# Redesigning a minibinder for a Crp/Fnr family regulator

The target is a Crp/Fnr family transcriptional regulator from a Candidatus Competibacteraceae bacterium.

Target sequence: MSQQDPLATISLFAELAVTERAALYERCLTQVVPKNAVLITEGDHADSLYLILSGAVKVYACDEDGKEVLLNMLGPGEYFGELAIIDEEPRSASVMAIQPCRLLIIKRQDFFACLQRNHTIAISLLQVLARRLRQQTDHTKNLVLLGVYQRVVKLLQELAEERDGVLVVSGVSQQQLADQVYASREMITLIMKELKAGGYIDADRKRIIIRKRLPAKW

Starting binder: SSKDSIIKILEKFSSSNNREGKAILKLLLFMAKDKDNPEDFKKGIKVLLKTVKDNPDISKVLKKLLEEL

Structure prediction before any mutation:
């Protein structure tokens, strides 16, 4: 049953007419990969996305020190690689098979042609992405905090001025930091507390002194 | 025009570091350029706002878009 209509197993396309799924499937490439195959390398140019028919993959990125950070794990019925074809940026993360996988590959132009003909599918895609964003919750809080942490580090480095041989950030409150990195004040307080406890910064009412190179991740 | 204002808002805020949030904004931009279904676009924004109300990166942009509509 599902071998004759494989896109029906993918929730994003399950509401397409059977003929529309069949037409899209005819444009897909099928790929079978072993465990540990690297499917996407961070920084590569993207022109396609992948649908998982069977198996599982991990999504990960590397920090400045080369340490891998697990961002997500995906299984049958799910998809990956869509972000880079949507935002037209290089791949932001790497993807590796953690089991043998059977995949379908959809080229960018075929994907967007499908969305243009099927506005309800485009809305469904928006909802899927929104639910993934919401599901990045307290269970994955470290991944959310890592994203906020990286934005805080970038902002502090941009604001820092060298004074007397040290880097100093002046004239910014924790609430202003939170506003500029689109995070809660509570997240900023946690991050600043950990940076201070680790000896990376000293802070007083007027300024933040950067004592050591800020770590790439929290 | 309202469409042009919406496009400018979406282009300004498409630099989110969260890739799902960025993709959402880029898809909204894709839909905003399609003249055939402006009411579907507005409905999509309202449904999204209910789902991501606790995410300040996206909800701020969605609320600003509704103000322009």
């Amino acid at each position: 049953m599902s071998q004759q209509d494989p896109l029906a197993t993918i929730s994003l396309f399950a509401e397409l007419a059977v003929t529309e799924r069949a037409a899209l499937y005819e444009r897909c490439l099928t790929q079978v990969v072993p465990k540990n195959a690297v499917l996407i390398t961070e920084g590569d140019h993207a022109d396609s996305l992948y649908l998982i028919l069977s198996g599982a993959v991990k999504v990960y990125a590397c920090d400045e020190d080369g340490k891998e950070v697990l961002l997500n794990m995906l299984g049958p019925g799910e998809y990956f690689g869509e972000l880079a074809i949507i935002d037209e940026e290089p791949r932001s993360a790497s993807v590796m098979a953690i089991q043998p996988c059977r995949l379908l590959i959809i080229k960018r132009q075929d994907f967007f042609a499908c969305l243009q003909r099927n506005h309800t599918i485009a809305i469904s895609l928006l909802q899927v992405l929104a639910r993934r964003l919401r599901q990045q919750t307290d269970h994955t809080k470290n991944l959310v905090l890592l994203g906020v942490y990286q934005r805080v580090v970038k902002l502090l480095q941009e604001l820092a001025e060298e004074r007397d041989g040290v880097l100093v950030v002046s004239g910014v409150s924790q609430q202003q930091l939170a506003d500029q990195v689109y995070a809660s004040r509570e997240m900023i307080t946690l991050i600043m507390k950990e940076l201070k406890a680790g000896g990376y910064i000293d802070a007083d009412r007027k300024r933040i002194i950067i004592r050591k190179r800020l770590p790439a991740k929290w | 025009s309202s469409k042009d204002s919406i496009i400018k808002i979406l282009e300004k805020f498409s630099s989110s570091n969260n890739r799902e949030g960025k993709a959402i904004l880029k898809l909204l931009l894709f839909m905003a350029k399609d003249k055939d279904n402006p009411e579907d676009f507005k409905k999509g924004i309202k449904v999204l706002l209910k789902t991501v109300k606790d995410n300040p990166d996206i909800s701020k942009v969605l609320k600003k878009l509704l103000e322009e509509l």

Every structure and binding effect here is a computed prediction, not a measurement.

## Step 1: L28W+T51V

Modeling suggests that with L28W+T51V the binder loses much of its affinity. Originally, its L28 rests against the target's L126, and its T51 against the target's A130 and R131. The variant cannot be placed reliably on the target. Tryptophan may be too bulky, but either replacement could be responsible, and the starting design remains the running best.

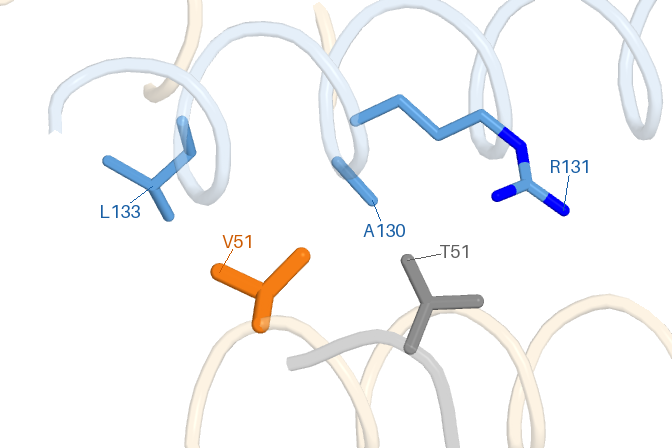
T51V, overlaid on the earlier pose near A130, R131 and L133, with the old side chain gray, the new one orange and target residues blue. These views use one predicted model apiece and draw its polar contacts as dashes; the description keeps to bonds found in a majority of the models.

## Step 2: V47M

One would expect the V47M variant to bind more tightly than the running best. Both side chains meet the target's Q127 from helix 3, but the binder's T51 now also reaches R134, its V52 meets L133, and its D54 forms a salt bridge with K141. The longer, flexible methionine may let this helix settle more fully against the target. V47M is carried forward.

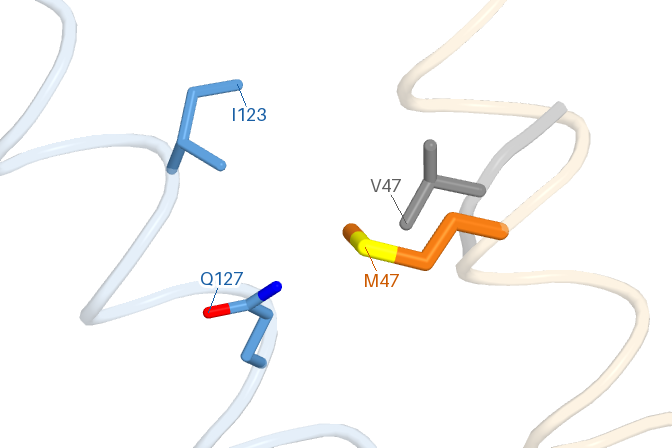
V47M beside target residues I123 and Q127.

## Step 3: I24V

Predicted binding places I24V far below the running best. In helix 2, the binder's I24 nestles among the target's L126, L129 and A130. Valine, one carbon smaller, keeps the leucines but misses A130, and helix 3 loses its new contacts with R134 and L133. This hydrophobic patch seems to need isoleucine's full reach.

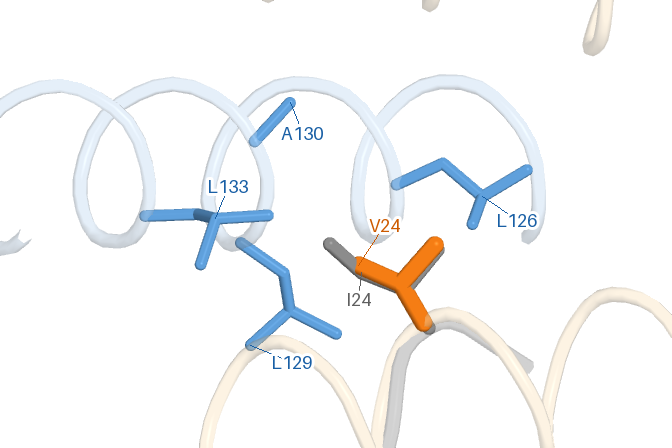
I24V among target residues L126, L129, A130 and L133.

## Step 4: D34S+D36P

With D34S+D36P, the binder gains predicted affinity. Serine gives up the hydrogen bond from D34 to the target's H119, and loop position 36 only grazes that histidine before and after. The binder's M47 also slips off Q127, so the contacts do not explain the gain. Proline may stiffen the loop after helix 2. Both replacements join the running best.

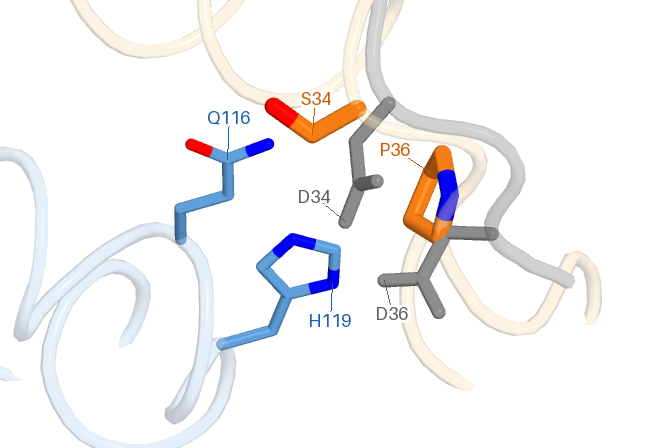
D34S and D36P near target residues Q116 and H119.

## Step 5: K26E+F30E

The K26E+F30E variant is expected to bind more weakly than the running best. The binder's K26 leans on the target's I86 and pairs with E88, and glutamate gives up that salt bridge while placing negative charge beside an acidic loop. At binder position 30, phenylalanine covers the target's F112, L115 and Q116, whereas glutamate hydrogen-bonds to Q116 but loses L115. Either change could plausibly hurt.

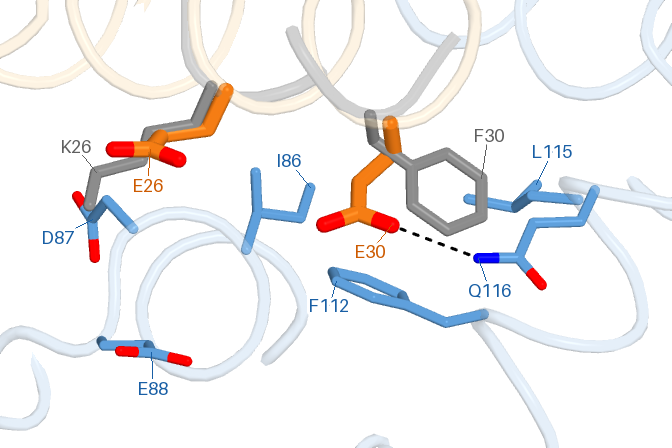
K26E and F30E with target residues I86, D87, E88, F112, L115 and Q116.

## Step 6: R19M+G21P

The prediction puts R19M+G21P far behind the running best. The binder's R19 forms a salt bridge with the target's D87 and a hydrogen bond to the P90 backbone, and methionine supplies neither. P21 gains contact with the target's L133, but the binder's N18 and E20 lose their hydrogen bonds to Q136, and its I24 leaves L126. Proline may distort the start of helix 2, though its effect cannot be separated from the lost charge.

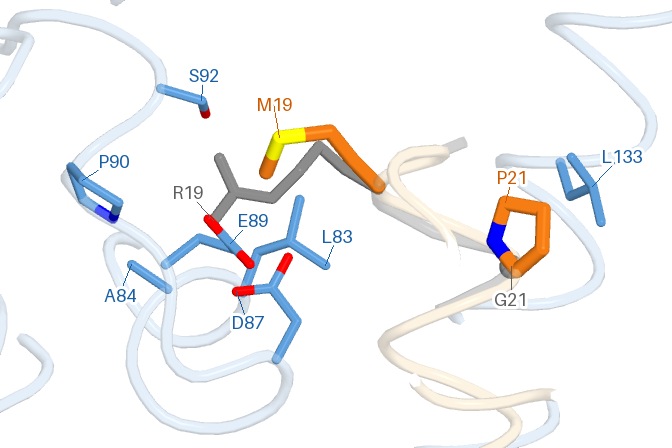
R19M and G21P with target residues including D87, P90, S92 and L133.

## Step 7: I24W

Modeling suggests a large loss of affinity upon I24W. Tryptophan keeps isoleucine's contacts with the target's L126, L129 and A130, and adds a hydrogen bond to the L126 backbone. However, the binder's V52 comes away from A130, and its N55 and I58 from L133. The big ring probably props the neighboring helices off the target. Together with I24V, this points to a narrow size preference.

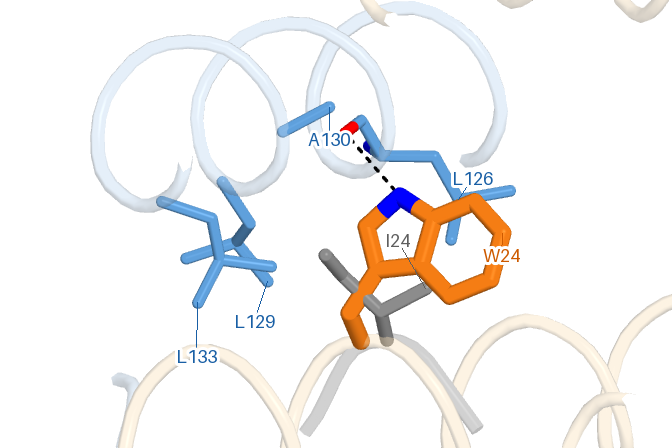
I24W among target residues L126, L129, A130 and L133.

## Step 8: L27I

One would expect L27I to bind about as tightly as the running best. Either side chain reaches from helix 2 to the target's I86, L125 and L126, so this greasy patch appears to accept both shapes. With no clear gain, leucine stays.

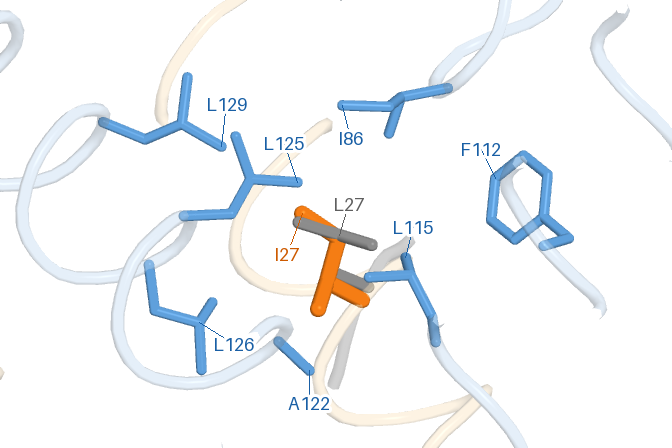
L27I with target residues including I86, L125 and L126.

## Step 9: N18Y+F30Y

In predicted binding, N18Y+F30Y falls below the running best. In the loop before helix 2, Y18 trades asparagine's hydrogen bond to the target's Q136 for one to T140. The binder's Y30 hydrogen-bonds to the target's Q116 and F112 backbone but, like glutamate earlier, loses L115. Polar groups may suit this spot poorly, although neither replacement at 30 was tested alone.

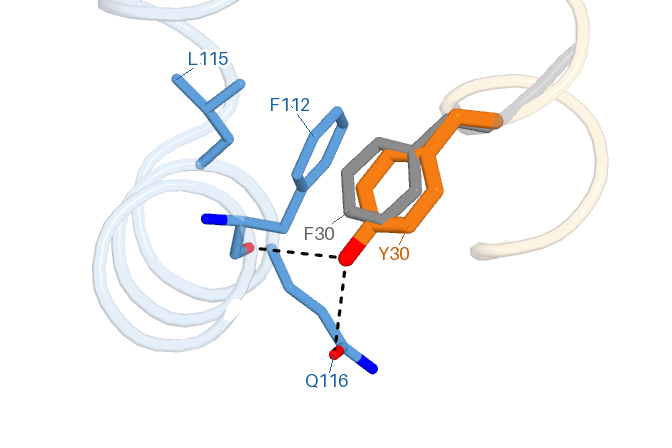
F30Y beside target residues F112, L115 and Q116.

## Step 10: K22R+L27I

With K22R+L27I, the binder roughly retains its modeled affinity. Arginine in helix 2 packs less against the target's acidic loop than lysine but preserves the salt bridge to E89, while I27 again matches leucine's contacts. Charge and hydrophobic character are conserved, which may explain the tie. Neither replacement is kept.

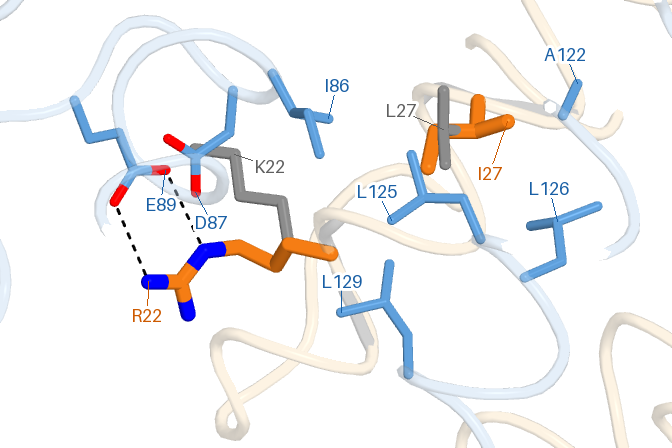
K22R and L27I with target residues including I86, D87, E89, L125 and L126.

## Step 11: K3R+S34D

The K3R+S34D variant should, by prediction, bind about as well as the running best. Position 3, in helix 1, makes no lasting target contact with either side chain. Restoring aspartate at 34 turns a glancing touch into hydrogen bonds with the target's Q116 and H119, without evident benefit. This hints that step 4 owed more to proline than to serine. The running best is unchanged.

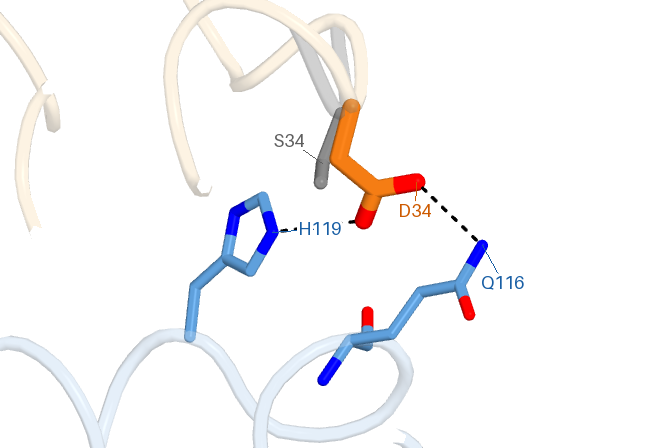
S34D beside target residues Q116 and H119.

## Step 12: L27Q+S34D

Computation places L27Q+S34D far below the running best. The binder's L27 had sat against the target's I86, L125 and L126, but the variant has no dependable bound arrangement. Since S34D was tolerated in the previous step, glutamine is the likelier cause, as burying its polar amide among hydrophobic side chains would be costly.

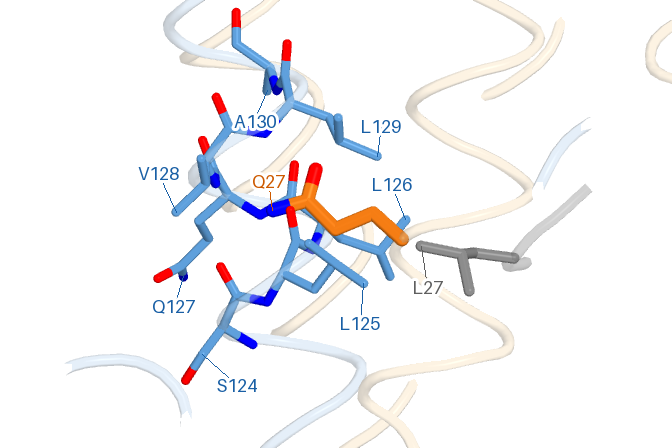
L27Q, overlaid on the earlier pose, with target residues including L125, L126 and L129.

## Step 13: R19K

Modeling suggests that R19K leaves affinity about the same. Lysine lies against the target's S92 and gives up arginine's bonds to D87 and the P90 backbone, so those bonds appear dispensable. Positive charge near the acidic loop may suffice, or the loss in step 6 may have come mostly from proline. Arginine stays.

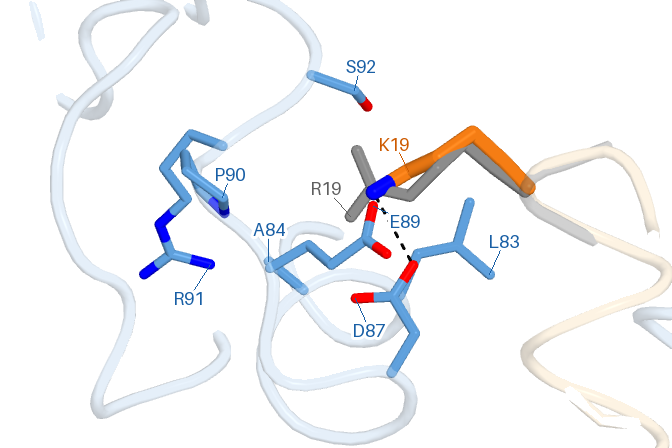
R19K with target residues including D87, E89, P90 and S92.

## Step 14: S15N+G44A

One would expect S15N+G44A to bind more tightly than the running best. Loop position 15 has no consistent target contact before or after. In helix 3, alanine's methyl reaches the target's I123, which glycine did not, and the binder's M47 regains Q127. Alanine also favors helices, making it the more plausible contributor, though it was not tested alone. Both replacements are carried forward.

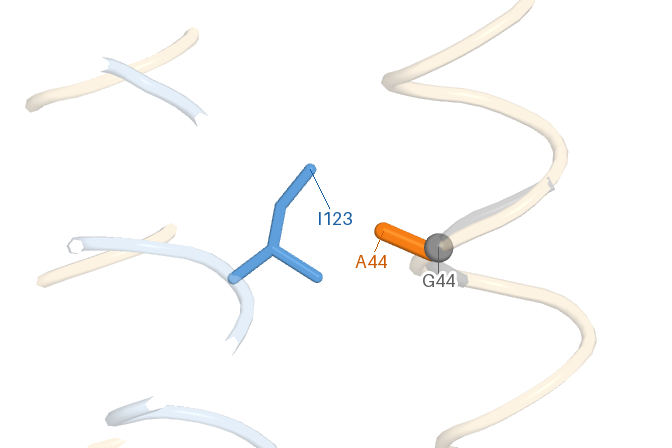
G44A beside target residue I123.

## Step 15: M47R

Predicted binding puts M47R about level with the running best. Arginine lies against the target's Q127 as methionine does, suggesting that a long, flexible side chain matters more here than charge. Methionine stays.

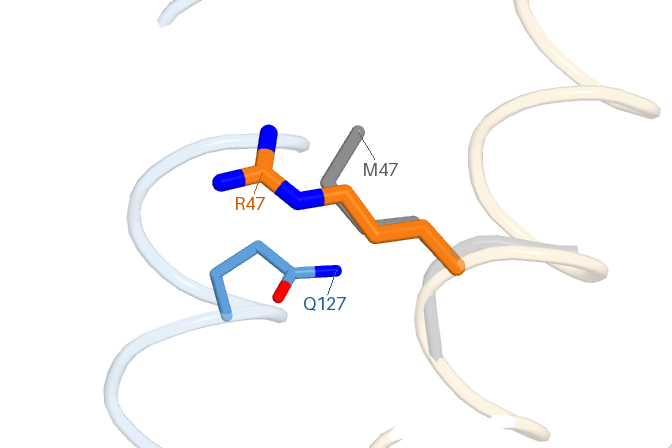
M47R beside target residue Q127.

## The final design

The best design comes from step 14 and carries S15N+D34S+D36P+G44A+V47M. It is predicted to bind far better than the starting design, with a confidently modeled interface.

Final binder: SSKDSIIKILEKFSNSNNREGKAILKLLLFMAKSKPNPEDFKKAIKMLLKTVKDNPDISKVLKKLLEEL

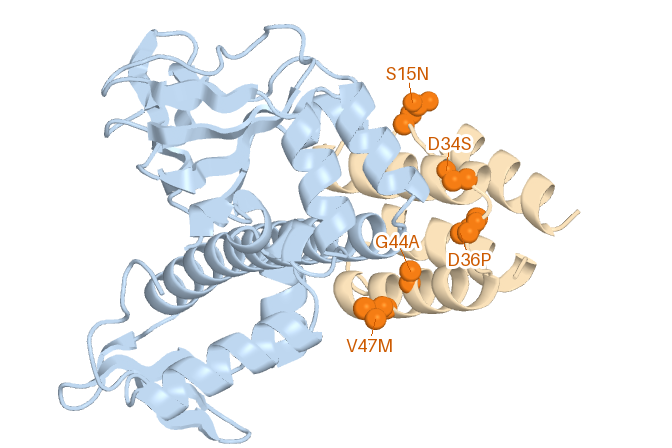
The final complex, with the target pale blue, the binder pale orange and the side chains that differ from the start as orange spheres.

## What this target wants

The predictions favor a closely fitted hydrophobic face on binder helix 2, set against the target's L125, L126, L129 and A130. Position 24 prefers isoleucine to either valine or tryptophan, and position 27 takes leucine or isoleucine. L28 and F30, the latter against the target's F112 and L115, are best left alone, though they were only changed in pairs.

Beside the target's acidic D87, E88 and E89, the favored designs keep positive side chains at binder positions 19, 22 and 26, with lysine or arginine acceptable at the first two. Helix 3 does well with alanine at 44 against the target's I123 and a long side chain at 47 against Q127, while the binder's T51, V52 and D54 extend the interface toward K141. The following of helix 2 by a loop with proline at 36 also features in the favored designs.

The modeled losses argue against extra bulk or polar groups in the hydrophobic center and, less certainly, against negative charge at 26 or proline at 21. Added hydrogen bonds alone are no guarantee of better predicted binding.